Student: The target is an AraC effector-binding domain-containing protein from Enterococcus: MDFHIQKKPKFNLVGYQKTLDIIDHFEDYQGISAFWADLTEAKINQLLSETKEKAGGFYGVSDSNRQVAETFNYMISVSAQGEKEIAEELTSIQVVKTSWAVFTCQGAIANAVSTFDANKPNHLMQLKNQLTAPWIAESLEENQQLPRIEYYPIGDMMSDEYRCELWIPLKK

The starting minibinder is: MRFDFLEILRNPDAYRRLSPDEKARFDLYHLALFRRAAFEFSRSGDTSRESFLAALRSAFSDR

A model of the two together, with the target as the first chain:
């Protein structure tokens, strides 16, 4: 799998968070899908009102839940200004400056055939399940104190040229 | 802002004509419905692109 290293400055995300289960060592993909599917028009409008830049896209954040074994915290989120008051039903996180391994997934996001064909993986969830945590490659090691991030840029998600990303935070 | 979500799904030129605000709203709706459609499609046994688009339309109609 091809990736590149990118240093990213500190950034802030705001969104809806839900604690989901770890099932057989994997994130509950059906739980993540149900959580996205539960976005109502009101919740969508609220997320869009919170972002500092609507052209910045959307983020799926998977963070370890250190309080409850066999669970994780998943957040559907947008880029935020930070240090401003947010609605009570929203969660805000700050991601510290660090280096990331960035994996690109190219193809129409709606191409479910590749998601369910083990020989043709091109969906971020499938890529995520192939990258065993902690991810280790040569001198690179995942920093499990930081979340993994799915990045969905603004763009034509029906196009075969669409690209989304999985960001894996690295130790120094 | 109102737009025919299913018409835009079928017509990439319609997507390109959306304003930045409309694109953001459409893309977030698309991600929400994509996840639901992917789950329903995984249970169908039909692997065609047309079947997936039909599942996506069905998931959108149920909302």
């Amino acid at each position: 799998m091809d990736f590149h290293i990118q240093k990213k400055p500190k950034f802030n995300l705001v969104g809806y968070q839900k604690t989901l289960d770890i099932i057989d060592h994997f994130e509950d993909y059906q739980g993540i899908s149900a959580f996205w599917a539960d976005l109502t028009e009101a919740k969508i409008n609220q997320l869009l009102s919170e972002t500092k830049e609507k052209a910045g896209g959307f983020y799926g954040v998977s963070d370890s839940n250190r309080q409850v074994a066999e669970t994780f915290n998943y957040m559907i989120s947008v880029s935020a200004q930070g240090e401003k008051e947010i609605a009570e039903e929203l969660t805000s996180i700050q991601v510290v400056k660090t280096s990331w391994a960035v994996f690109t997934c190219q193809g129409a996001i709606a191409n479910a055939v590749s998601t369910f064909d083990a020989n043709k993986p091109n969906h971020l969830m499938q890529l995520k399940n192939q990258l065993t945590a902690p991810w280790i490659a040569e001198s690179l090691e995942e920093n499990q104190q930081l979340p993994r991030i799915e990045y969905y840029p603004i763009g034509d998600m029906m196009s075969d040229e669409y690209r989304c990303e999985l960001w894996i935070p690295l130790k120094k | 802002m109102r737009f025919d979500f299913l018409e835009i799904l079928r017509n990439p030129d319609a997507y390109r004509r959306l304003s930045p605000d409309e694109k953001a709203r459409f893309d977030l709706y698309h991600l929400a419905l994509f996840r639901r459609a992917a789950f329903e499609f995984s249970r169908s046994g039909d692997t065609s692109r047309e079947s997936f688009l039909a599942a996506l339309r069905s998931a959108f109609s149920d909302r």

Tutor: Every structure and outcome here is a computer prediction, not a laboratory measurement.

Student: What does R25Y do? The binder's Arg25 forms a salt bridge with target Glu41, hydrogen-bonds to Asn45 and touches Leu48.

Tutor: It is predicted to strengthen binding, so this variant becomes the parent sequence. Tyr25 hydrogen-bonds to Glu41 and lies against Ile44 and Leu48. Its ring probably suits that hydrophobic patch while its hydroxyl preserves a polar link.

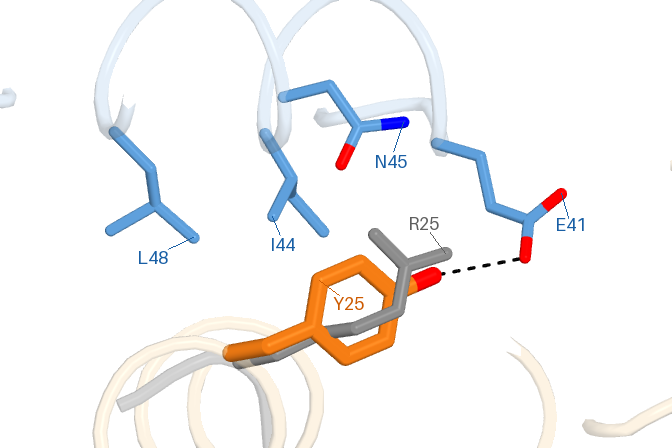
R25Y beside target Glu41, Ile44, Asn45 and Leu48, with the old side chain gray, the new one orange and target residues blue. Each close-up shows one of several predicted models, with close polar atoms joined by dashes; the discussion ignores those that don't recur across predictions.

Student: And A38V, where alanine only grazes target Phe116?

Tutor: Predicted binding is essentially unchanged, and the parent sequence stays. Valine merely brushes the target's Ser33, Val113 and Thr115, apparently finding no pocket to fill.

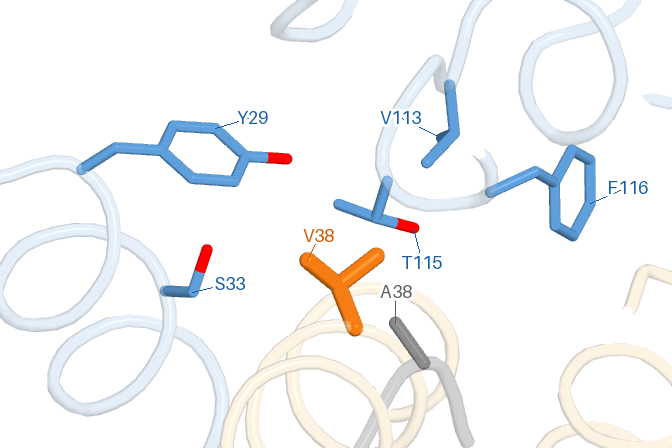
A38V near target Ser33, Val113, Thr115 and Phe116.

Student: Arg35 rests against target Ser33 and Trp36 and hydrogen-bonds to Tyr152. How does R35F fare?

Tutor: This variant is a better predicted binder and becomes the parent sequence. Phe35 gives up the hydrogen bond, keeps Ser33 and Trp36, and reaches target Met125. A site lined by tryptophan and methionine plausibly prefers an aromatic ring to a charge.

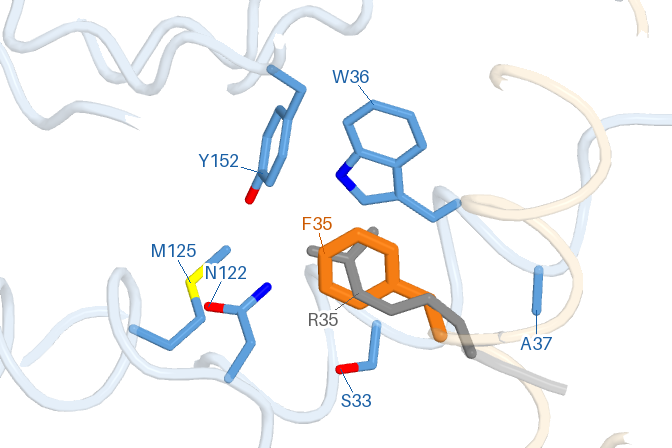
R35F among target Ser33, Trp36, Met125 and Tyr152.

Student: What about H30W? The histidine sits against target Met157 and Met158.

Tutor: Expect a weaker binder, so we keep histidine. Tryptophan touches the same methionines, but binder Lys23 and Asp27 lose target Ile154, and binder Ala24 loses target Lys54. The larger ring may nudge the helix out of place.

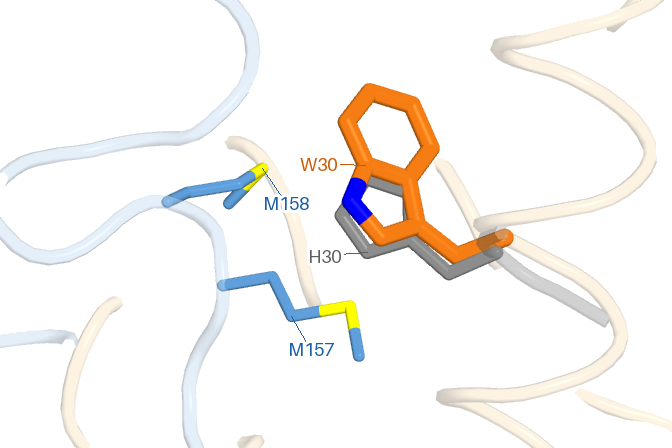
H30W beside target Met157 and Met158.

Student: Arg49 hydrogen-bonds to target Asn111 and contacts Ser114. What happens with R49E?

Tutor: The charge reversal makes no real difference to predicted binding and is not retained. Glutamate hardly reaches Asn111, which suggests the arginine's contacts contribute little.

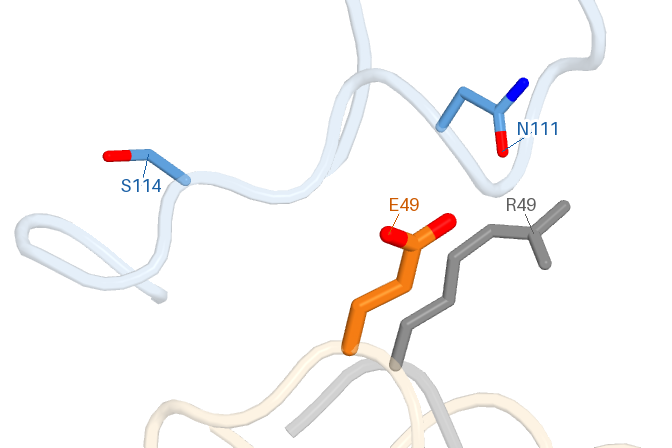
R49E near target Asn111 and Ser114.

Student: And F35S/R49Y? Phe35 touches target Ser33, Trp36 and Met125, while Arg49 meets Asn111 and Ser114.

Tutor: The pair is predicted to weaken binding and is dropped. Tyr49 still hydrogen-bonds to Asn111, but Ser35 touches Ala37 in place of Met125. Binder Leu31 also loses target Phe58, and binder Phe34 loses target Pro121 and Asn122. Since position 49 tolerated glutamate, removing the ring at 35 is the likelier cause, though neither mutation is tested alone.

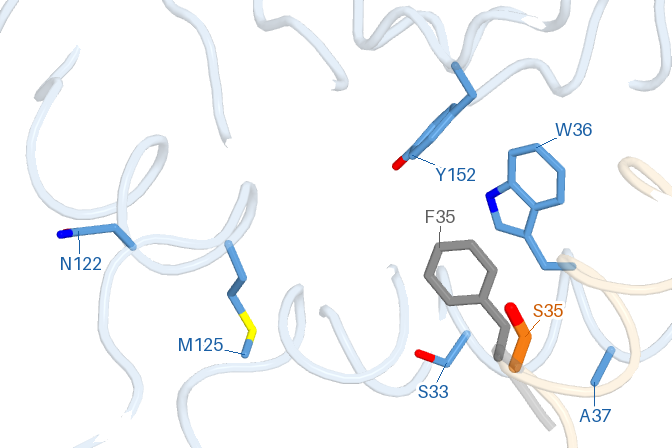
F35S, from F35S/R49Y, among target Ser33, Trp36, Ala37 and Met125.

Student: Leu31 nestles among target Trp36, Phe58, Tyr152 and Met157. What does L31I do?

Tutor: It is expected to bind about as well, so leucine remains. Isoleucine keeps all four partners, suggesting this largely aromatic pocket accepts either shape.

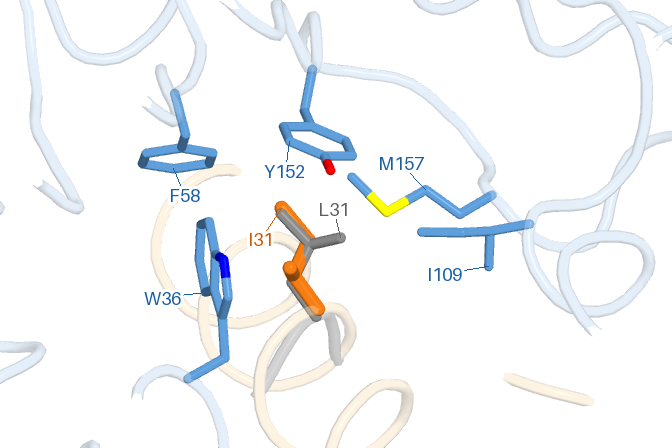
L31I among target Trp36, Phe58, Tyr152 and Met157.

Student: How about L53I, where leucine scarcely reaches target Ala110?

Tutor: Predicted binding holds level, and the parent sequence stands. Isoleucine sits more snugly against Ala110, but that contact is probably too small to matter.

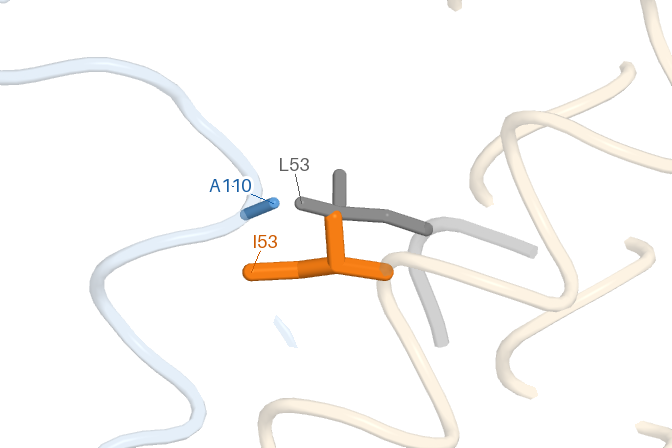
L53I beside target Ala110.

Student: Leu9 touches target Met158, and the binder's Tyr29 touches target Ile44. What comes of L9Y/Y29T?

Tutor: This variant is expected to be a stronger binder, and both mutations enter the parent sequence. Tyr9 stays on Met158, which binder Phe26 now also contacts, while Thr29 only skims Ile44. More aromatic packing around the methionine may help, but the two mutations' contributions cannot be separated.

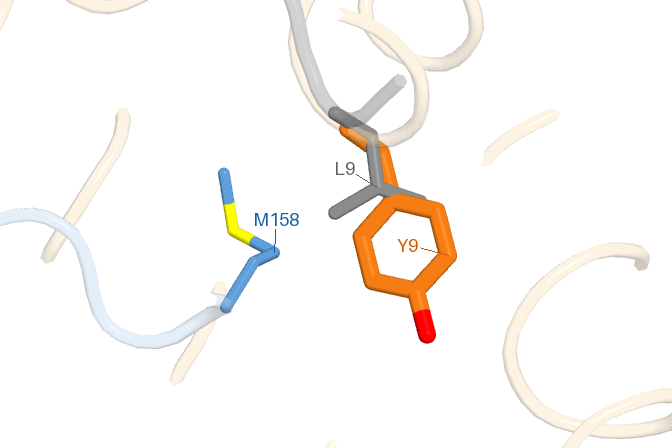
L9Y, from L9Y/Y29T, beside target Met158.

Student: Lys23 lies along target Ile154. What about K23F?

Tutor: It is a far poorer predicted binder, so lysine stays. Phenylalanine touches Ile154 and Gly155, but binder Tyr15 loses its packing and backbone hydrogen bond with Gly155, and binder Phe26 loses target Met158. The rigid ring seems to crowd Tyr15 off this target loop.

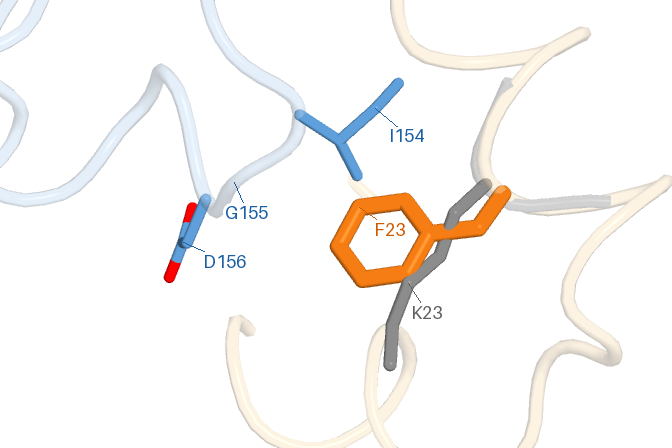
K23F beside target Ile154, Gly155 and Asp156.

Student: And F34I? Phe34 spans target Ile109, Ala110, Pro121 and Asn122.

Tutor: The mutation is predicted to weaken binding and is discarded. Of those four, isoleucine keeps only Ile109. It is hydrophobic too, but probably lacks the reach and flat face needed to cover this patch.

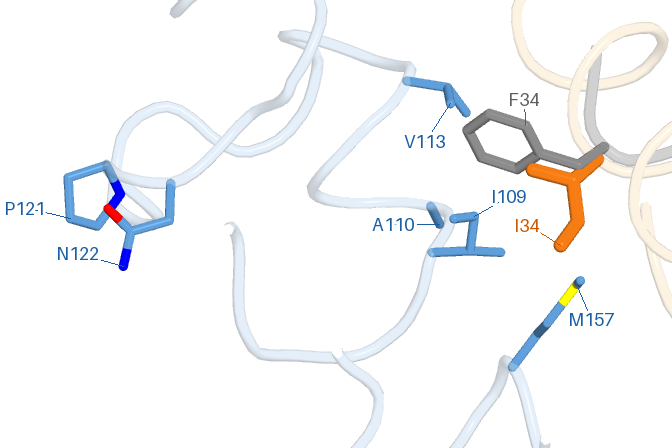
F34I among target Ile109, Ala110, Pro121 and Asn122.

Student: Asp21 forms a salt bridge with target Lys54, and Leu28 contacts Leu39, Ile44, Leu47, Leu48 and Phe58. How does D21N/L28V compare?

Tutor: Predicted binding is much the same, and neither mutation is kept. Asn21 touches Lys54 without a salt bridge, and Val28 retains only Ile44 and Phe58. The contacts don't explain why these losses cost so little.

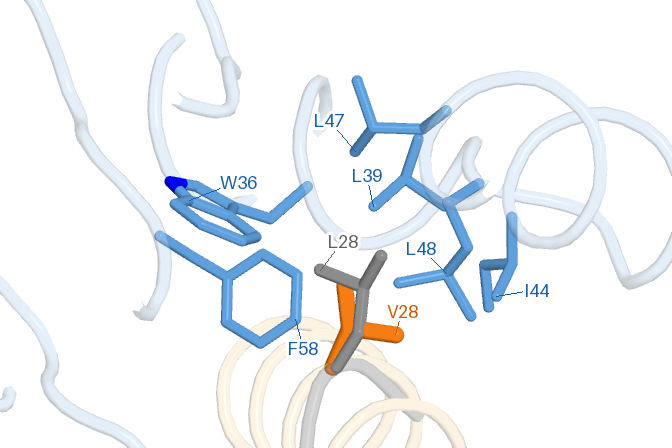
L28V, from D21N/L28V, among target Leu39, Ile44, Leu47, Leu48 and Phe58.

Student: What of Y25H/L28I? Tyr25 hydrogen-bonds to target Glu41 and covers Ile44 and Leu48, while Leu28 has those same five partners.

Tutor: This pair is a comparable predicted binder, leaving the parent sequence in place. His25 keeps Ile44 and Leu48 and hydrogen-bonds to both Glu41 and Asn45. Ile28 holds Leu39, Ile44 and Phe58. Another polar ring and another aliphatic side chain can apparently do similar jobs.

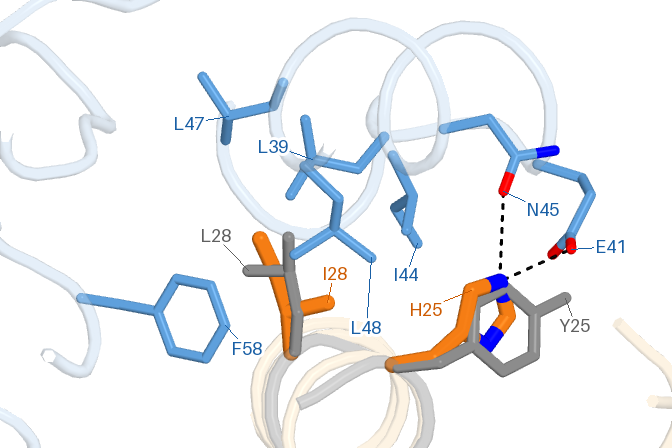
Y25H/L28I beside target Leu39, Glu41, Ile44, Asn45, Leu48 and Phe58.

Student: Leu53 still just brushes target Ala110. What does L53R do?

Tutor: No appreciable change in binding is predicted, so leucine stays. Arginine hydrogen-bonds to target Asn111, but a bond at the interface's edge may simply replace one with water.

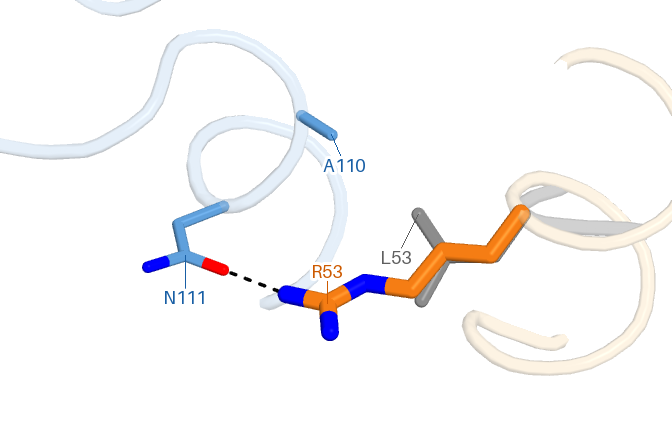
L53R near target Ala110 and Asn111.

Student: Asp27 touches target Ile154 and Met157 and hydrogen-bonds to the Gly155 backbone. And D27M?

Tutor: That variant is expected to be a much weaker binder and is set aside. Methionine adds contacts with target Phe58, Tyr152, Pro153 and Tyr162, but loses the hydrogen bond, and binder Lys23 slips off Ile154. Aspartate probably anchors the loop in a way extra hydrophobic contact cannot replace.

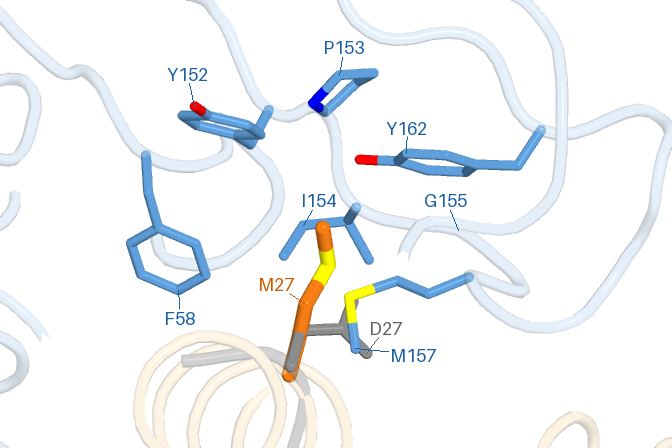
D27M among target Phe58, Tyr152, Ile154, Gly155 and Met157.

Student: What about D21E, at the aspartate paired with target Lys54?

Tutor: Predicted binding stays about the same, and aspartate is retained. Glutamate makes no lasting target contact. As with the asparagine variant, the salt bridge appears dispensable.

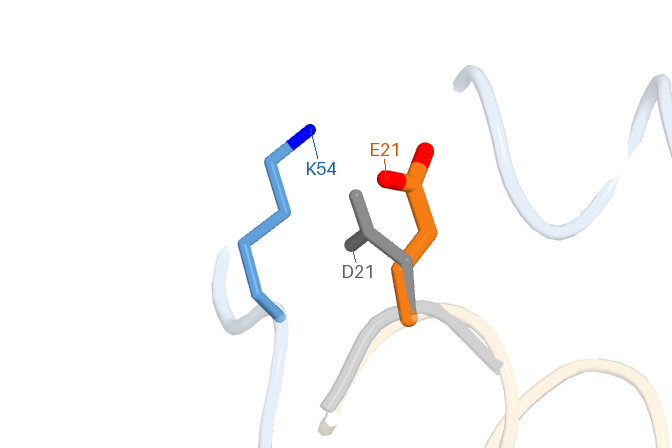
D21E near target Lys54.

Student: Which design comes out best overall?

Tutor: The one carrying L9Y/R25Y/Y29T/R35F, a far better predicted binder than the start, with a confidently modelled interface. Its sequence is: MRFDFLEIYRNPDAYRRLSPDEKAYFDLTHLALFFRAAFEFSRSGDTSRESFLAALRSAFSDR

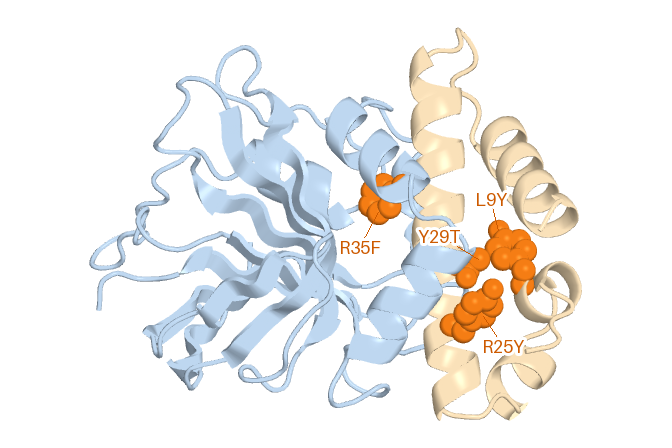
The final complex, with the target pale blue, the binder pale orange and side chains that differ from the start as orange spheres.

Student: So what does this target want from a binder?

Tutor: The predictions favor a hydrophobic face on the binder's third helix, supported by precise hydrogen bonds. They favor phenylalanine at 35 against target Trp36 and Met125, and at 34 across Ile109 and Pro121. Position 25 suits a ring that hydrogen-bonds to target Glu41 while covering Ile44 and Leu48. Positions 28 and 31, both touching target Phe58, accept more than one aliphatic shape.

At the target loop from Ile154 to Met158, the predictions favor keeping binder Asp27 and Tyr15 bonded to the Gly155 backbone, with Lys23 and His30 alongside. Tyr9 and Thr29 are supported only as a pair. The substitutions tried at 21, 38, 49 and 53 bring no predicted gain.

Avoid bulky rings at 23 and 30, shrinking the ring at 34 and probably 35, and trading Asp27's hydrogen bond for more hydrophobic contact.